# Replacements in a minibinder against a Nitrosomonadaceae toxin

The target is a toxin from Nitrosomonadaceae, or possibly one domain of it.

Target sequence: MPAIYKRPLAQEDLIEIWEYIAADSIDRADAFIDIVDDKLRTLATQPGMGRTRDELMAELHSFPVGRYILFYELVTDGIALVRVLHSARDIPAQFAGE

Starting binder sequence: SKEEILEKLIELAAKMPATYKYYLEAAKKAKEGEEAGDEEAAEKFKSEKKGSAQHLRMLINNFNDLLAEYLQ

All structures and outcomes described here are computed predictions, and none is a measurement.

1. The L12V, S47D, N61F, L66I mutant is predicted to be a far weaker binder than the parent (the best design so far, here the starting one). It has no reliable placement on the target. In the parent, S47 hydrogen-bonds to target D27, L66 rests on target P8, and L12 and N61 graze target I15 and Q11, respectively. An aspartate facing target D27 may be repelled, but its effect cannot be separated from those of the other replacements.

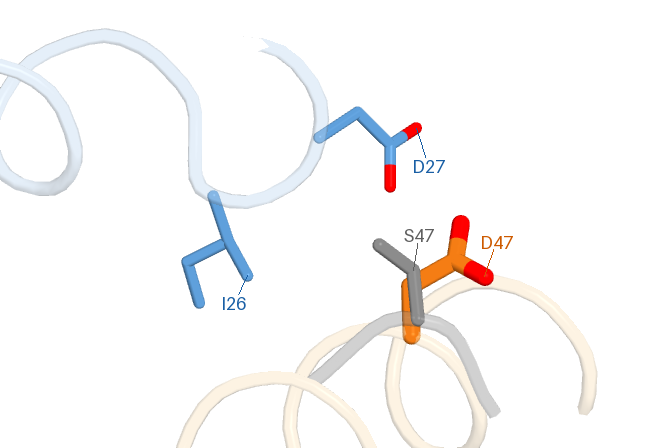
Binder S47D with target I26 and D27; close-ups show the old side chain in gray, the new one in orange and target residues in blue. Here and below, any dashes link polar atoms that lie close in one sampled model; the text counts only contacts that most of the models share.

2. L12V alone greatly weakens predicted binding to the target. L12, in the binder's first helix, only brushes target I15, and the shorter valine makes no lasting contact. So small a loss hardly explains the result; valine's poorer fit to a helix may contribute. This replacement could also account for much of the first mutant's decline.

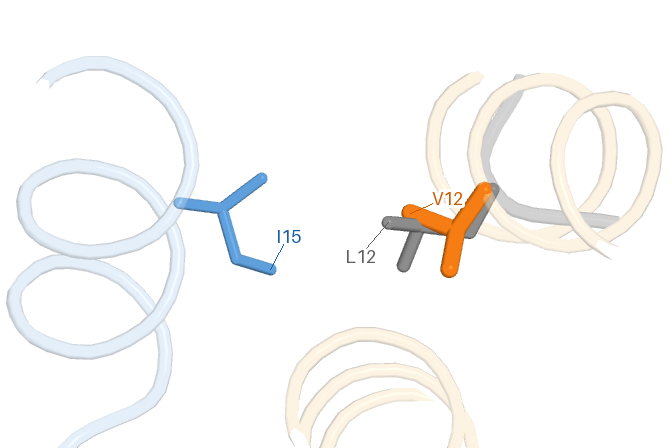
Binder L12V with target I15.

3. If the binder acquires S47L, L59V, D65S and L66K, the complex is expected to be much less stable. All sit in the binder's second helix. L47 cannot make serine's hydrogen bond to target D27, and V59 only just reaches target I15, against which leucine fits closely. S65 keeps the hydrogen bond to target Q11, while K66 stays against target P8 and adds a salt bridge to target E12. The losses plausibly outweigh the new charge pair.

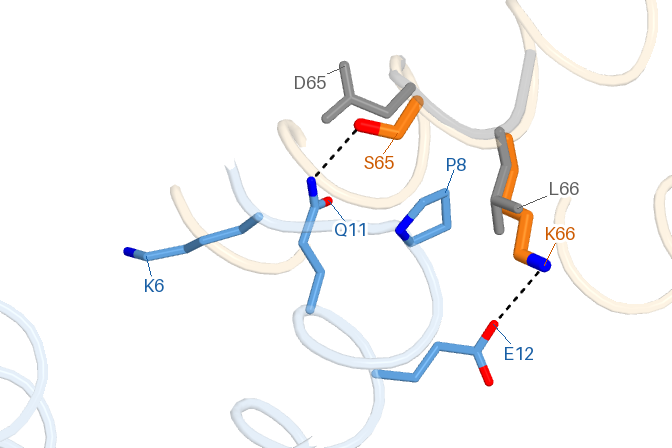
Binder D65S and L66K with target K6, P8, Q11 and E12.

4. The binder is altered by S47R, E48I, G51R and M58S, and its modelled grip on the target is greatly loosened. No dependable bound arrangement emerges. The parent's M58, in the second helix, nestles among target L14, I15, W18 and I33, a hydrophobic patch that serine is probably too small and polar to cover. Arginine may also crowd the space where binder G51 approaches target W18, I26 and D30.

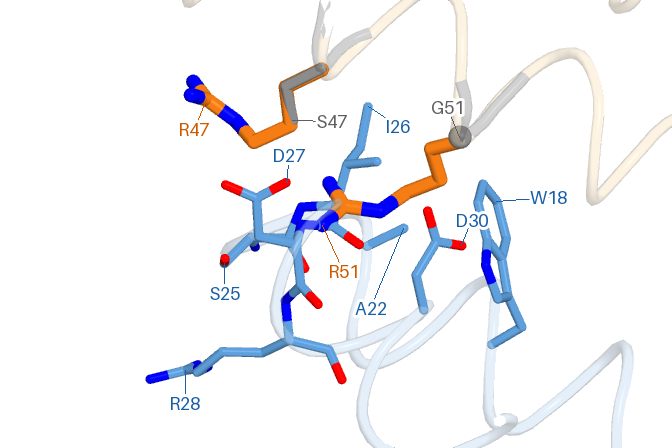
Binder G51R and S47R, laid onto the parent's pose, with target residues including W18, I26, D27 and D30.

5. Together, K8Y, L12Y, K15R and E69L are predicted to make the binder bind far worse. Where this mutant would sit is uncertain. In the parent's first helix, K8 forms a salt bridge with target E12, and K15 with target E19. Arginine keeps the charge at position 15, but tyrosine removes it at position 8 and adds bulk at the already sensitive position 12, so either tyrosine could be responsible.

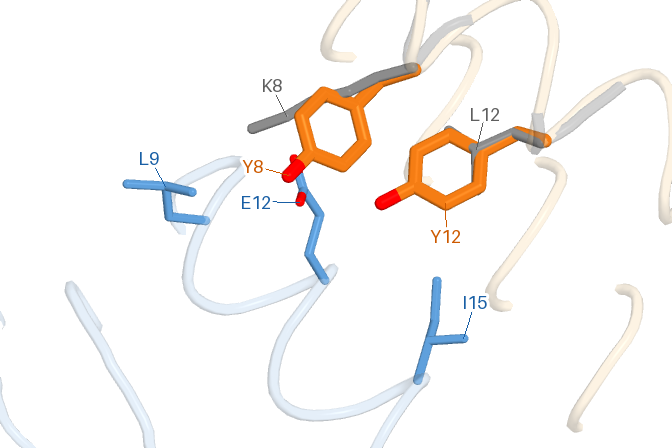
Binder K8Y and L12Y, laid onto the parent's pose, with target L9, E12 and I15.

6. The D65L mutant is a much weaker binder than the parent in the prediction. D65, late in the binder's second helix, hydrogen-bonds to target Q11. A leucine side chain cannot do so, and the mutant finds no well-defined position on the target. This suggests that target Q11 needs a polar partner here.

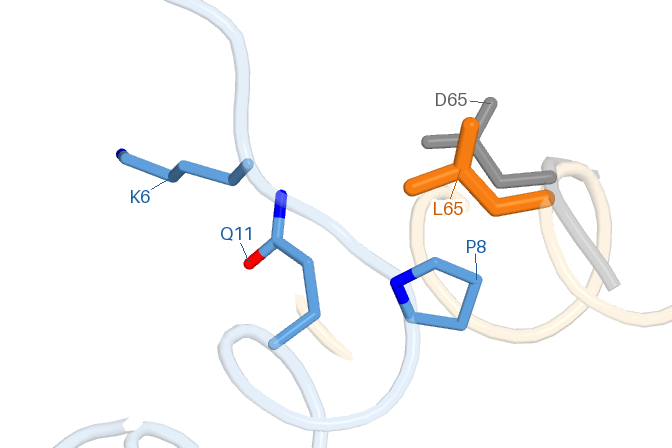
Binder D65L with target K6, P8 and Q11.

7. The combination of K15R, S47T, H55F and N62E sharply weakens computed binding. The complex is too uncertain for new contacts to be read. In the parent, H55 lies against target W18 and E19 and hydrogen-bonds to the latter; phenylalanine keeps a ring but cannot make that bond. N62E may also bring a negative charge near target E12. Neither effect is tested separately here.

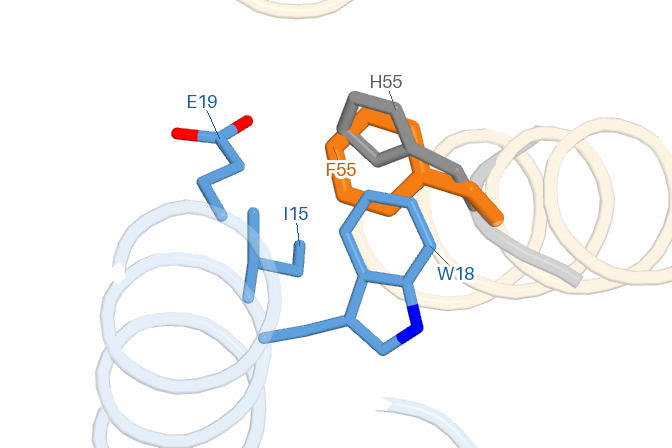
Binder H55F, laid onto the parent's pose, with target I15, W18 and E19.

8. With N62R in the binder, the complex is expected to be far less stable. N62, in the binder's second helix, fits against target Q11 and I15, hydrogen-bonds to the backbone of target P8, and bonds through its own backbone to target Q11. The mutant cannot be placed with confidence. A long, charged side chain is probably hard to accommodate in this close-fitting spot.

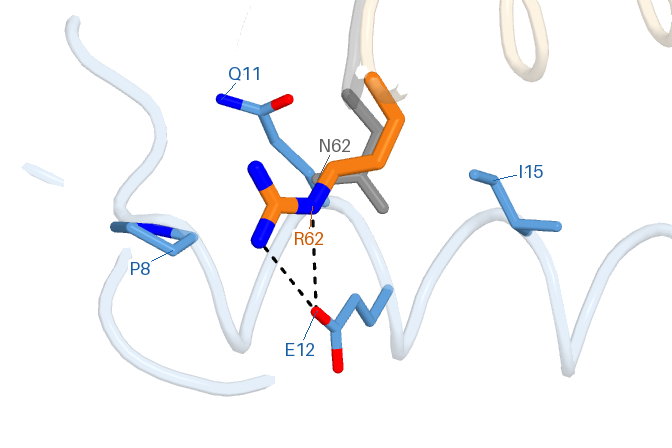
Binder N62R with target P8, Q11, E12 and I15.

9. The binder receives S47P, Q54F, M58Q and L59Q, and its predicted grip becomes much looser. No trustworthy binding geometry results. Glutamines at binder positions 58 and 59 would put polar amides where methionine and leucine cover the hydrophobic surface around target I15. Proline also removes the hydroxyl that bonds to target D27 and may distort the second helix. Any of these could contribute.

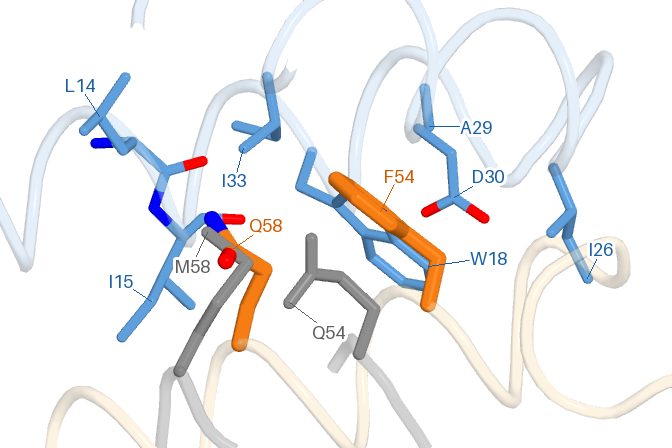
Binder M58Q and Q54F, laid onto the parent's pose, with target residues including I15, W18, D30 and I33.

10. H55W makes the binder bind the target far worse, according to the prediction. The parent's histidine, midway along the second helix, combines contact with target W18 and a hydrogen bond to target E19. With tryptophan, the binder's position is unresolved. The larger ring may be unable to fit while preserving that bond.

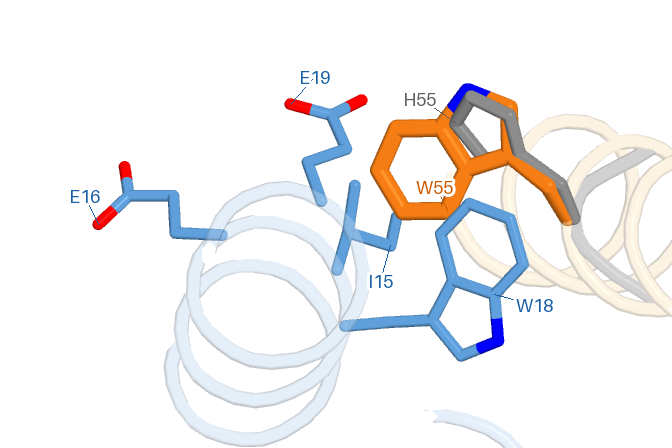
Binder H55W, laid onto the parent's pose, with target I15, E16, W18 and E19.

11. The G51Y, H55N, M58V, E69K mutant is computed to be a far weaker binder than the parent. It settles into no clear orientation. Binder G51, H55 and M58 all lie by target W18, and the replacements add bulk at the first while shortening the other two. A poorer fit around that tryptophan is plausible, though no single replacement can be blamed.

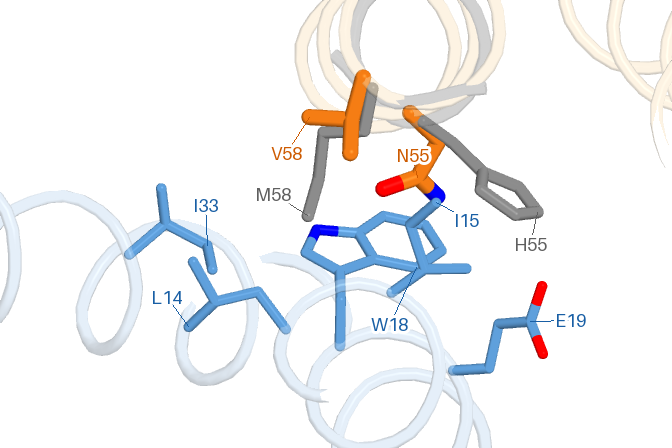
Binder M58V and H55N, laid onto the parent's pose, with target L14, I15, W18, E19 and I33.

12. M16I, E40K, A53G and Q54I together leave predicted binding about unchanged. Binder positions 16, 40 and 53 have no persistent target contact before or after. The parent's Q54 skims target W18, D30 and I33, whereas I54 presses against D30, and binder N62 gains a hydrogen bond to target Q11. These contacts bring no net benefit, and the parent is kept.

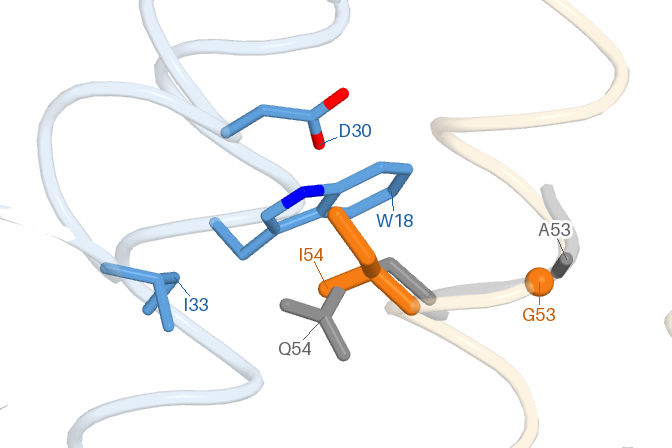
Binder Q54I and A53G with target W18, D30 and I33.

13. If the binder acquires K49H, the complex is predicted to be more stable. Neither lysine nor histidine at this second-helix position stays in contact with the target, so the contacts do not explain the gain. An indirect effect on the binder's fold or charge is possible. This mutant becomes the parent.

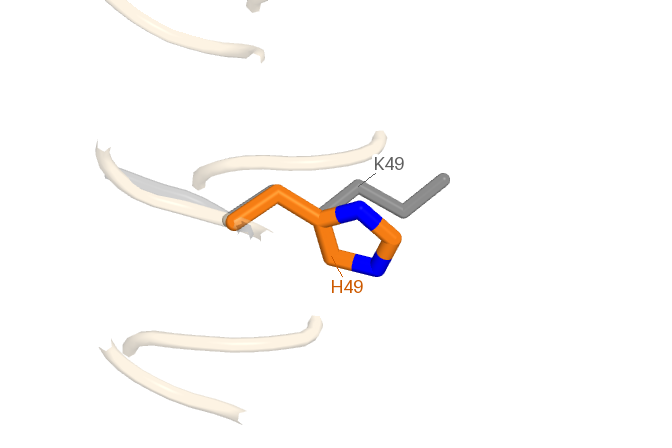
Binder K49H, with no target residue close enough to be drawn.

14. The binder is altered by Q54I, N61D, N62L and D65S, and its modelled grip tightens. L62 gives up asparagine's hydrogen bonds but lies against target P8, Q11, E12 and I15. I54 settles against target D30, D61 grazes target Q11 as asparagine does, and S65 preserves the hydrogen bond to that glutamine. Binder M58 loses its close contact with target L14. Leucine may suit the nonpolar surfaces of target P8 and I15, but the gain can only be assigned to the whole set. All four replacements join K49H in the new parent.

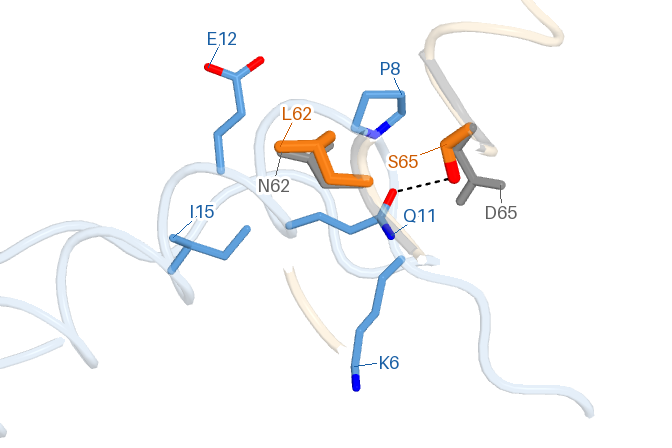
Binder N62L and D65S with target K6, P8, Q11, E12 and I15.

15. S65R is predicted to make the binder bind worse. Like serine, arginine hydrogen-bonds to target Q11, and it also leans on target P8 and bonds to the backbone of target K6. However, it brings its positive charge close to target R7. That repulsion may outweigh the added contacts, and the parent keeps S65.

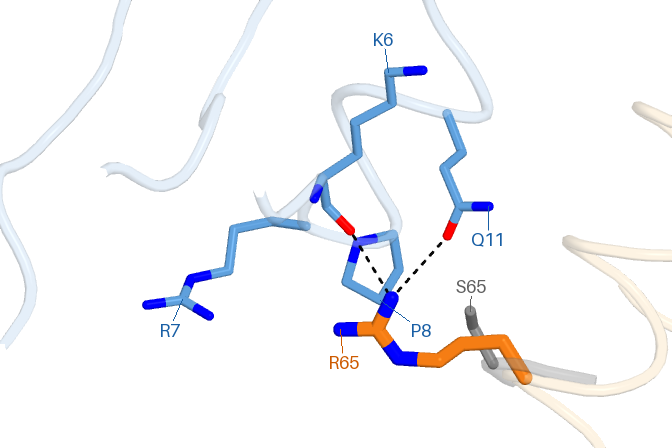
Binder S65R with target K6, R7, P8 and Q11.

16. The E43K mutant is essentially no different from the parent in predicted binding. Position 43 of the binder's second helix makes no sustained target contact with either side chain, which probably explains why reversing its charge matters so little. The replacement is not carried forward.

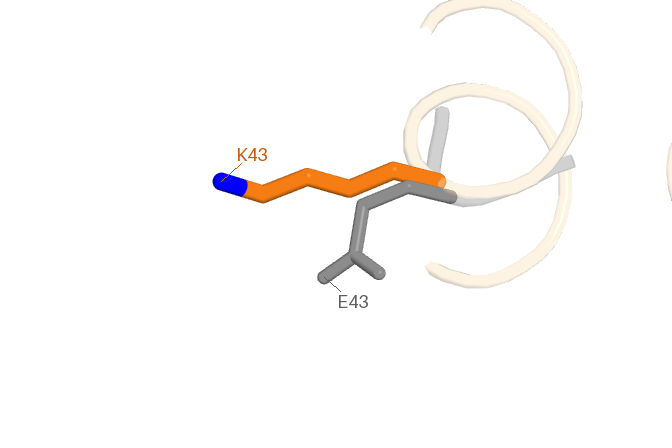
Binder E43K, with no target residue near enough to be shown.

17. D61E leaves computed binding to the target about the same. Aspartate and glutamate at this binder position both make only glancing contact with target Q11. The charge is conserved and the extra length finds no new partner, so little appears to change. The parent keeps D61.

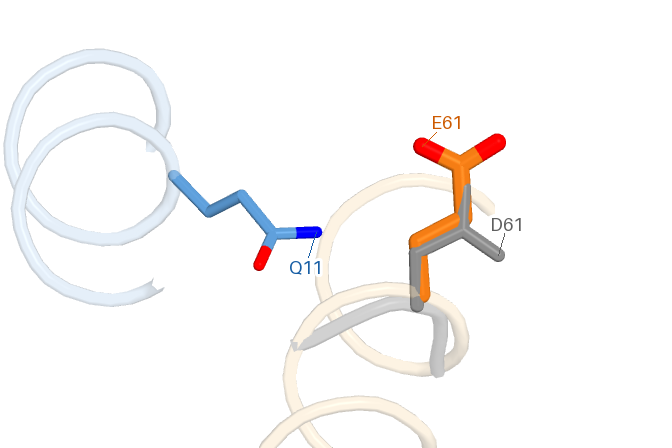
Binder D61E with target Q11.

18. With S47D, I54S, D61S and E69A in the binder, the complex is expected to be much less stable. The mutant has no convincing docked position. Serine would shrink the surface that binder I54 presents to target D30, and S47D again sets an acid opposite target D27. Both mutants containing S47D fare badly, which is consistent with repulsion, but each carries other replacements.

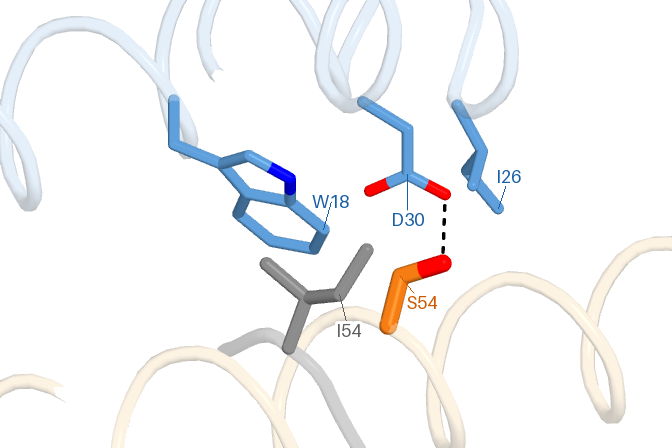
Binder I54S with target W18, I26 and D30.

19. The binder takes on E48R, K50P, M58L and D61F, and its predicted grip is greatly loosened. The bound arrangement is again uncertain. The parent's E48, K50 and D61 touch the target only lightly, whereas M58 fits against target I15, W18 and I33. Branched leucine may fit there less well than flexible methionine, but proline within the second helix could equally be the cause.

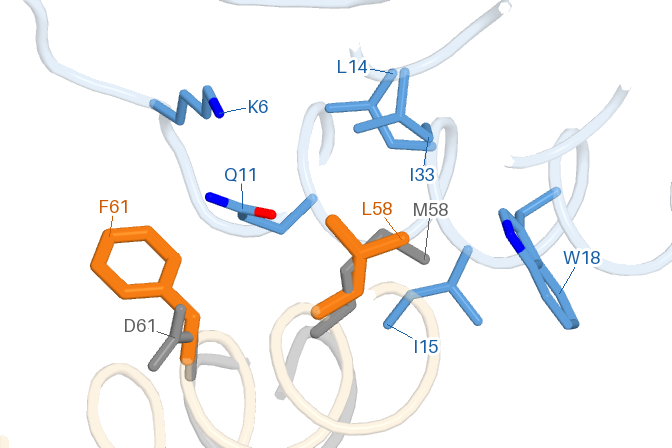
Binder M58L and D61F with target K6, Q11, L14, I15, W18 and I33.

The best design overall is mutant 14, which carries K49H, Q54I, N61D, N62L and D65S. It is predicted to bind far better than the starting binder, and its interface is modelled with confidence.

Final binder sequence: SKEEILEKLIELAAKMPATYKYYLEAAKKAKEGEEAGDEEAAEKFKSEHKGSAIHLRMLIDLFNSLLAEYLQ

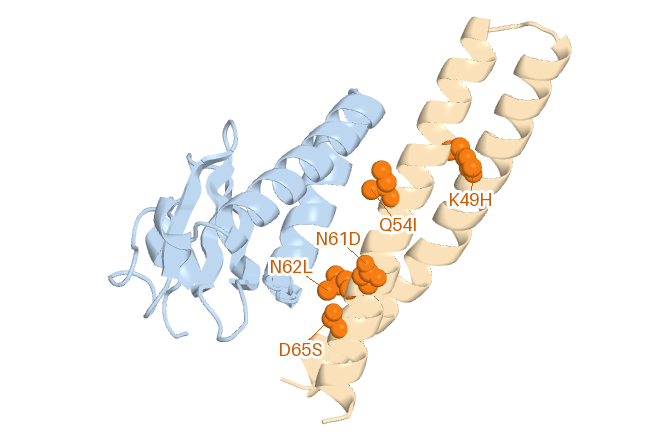
The whole final complex, with the target in pale blue, the binder in pale orange and side chains that differ from the start as orange spheres.

For this target, the predictions favor a second helix with a nonpolar center. Binder M58 covers target I15, W18 and I33, L59 and L62 flank target I15, and L62 and L66 meet target P8. Binder I54 adds contact with target D30, although neither it nor L62 is shown to help alone. Histidine at binder position 49 does help alone, without any steady target contact.

Around that center, the favored side chains are matched polar partners. Binder K8 and K15 offer positive charges to target E12 and E19, and binder H55 provides a compact ring beside target W18 that also bonds to target E19. Small hydrogen-bonding residues at binder positions 47 and 65 serve target D27 and Q11.

Single replacements argue against valine at binder position 12, tryptophan at 55, arginine at 62, and leucine or arginine at 65. Less directly, combined replacements suggest avoiding an acid facing target D27, bulk at binder position 51, short or polar side chains at 58 and 59, and proline in the second helix.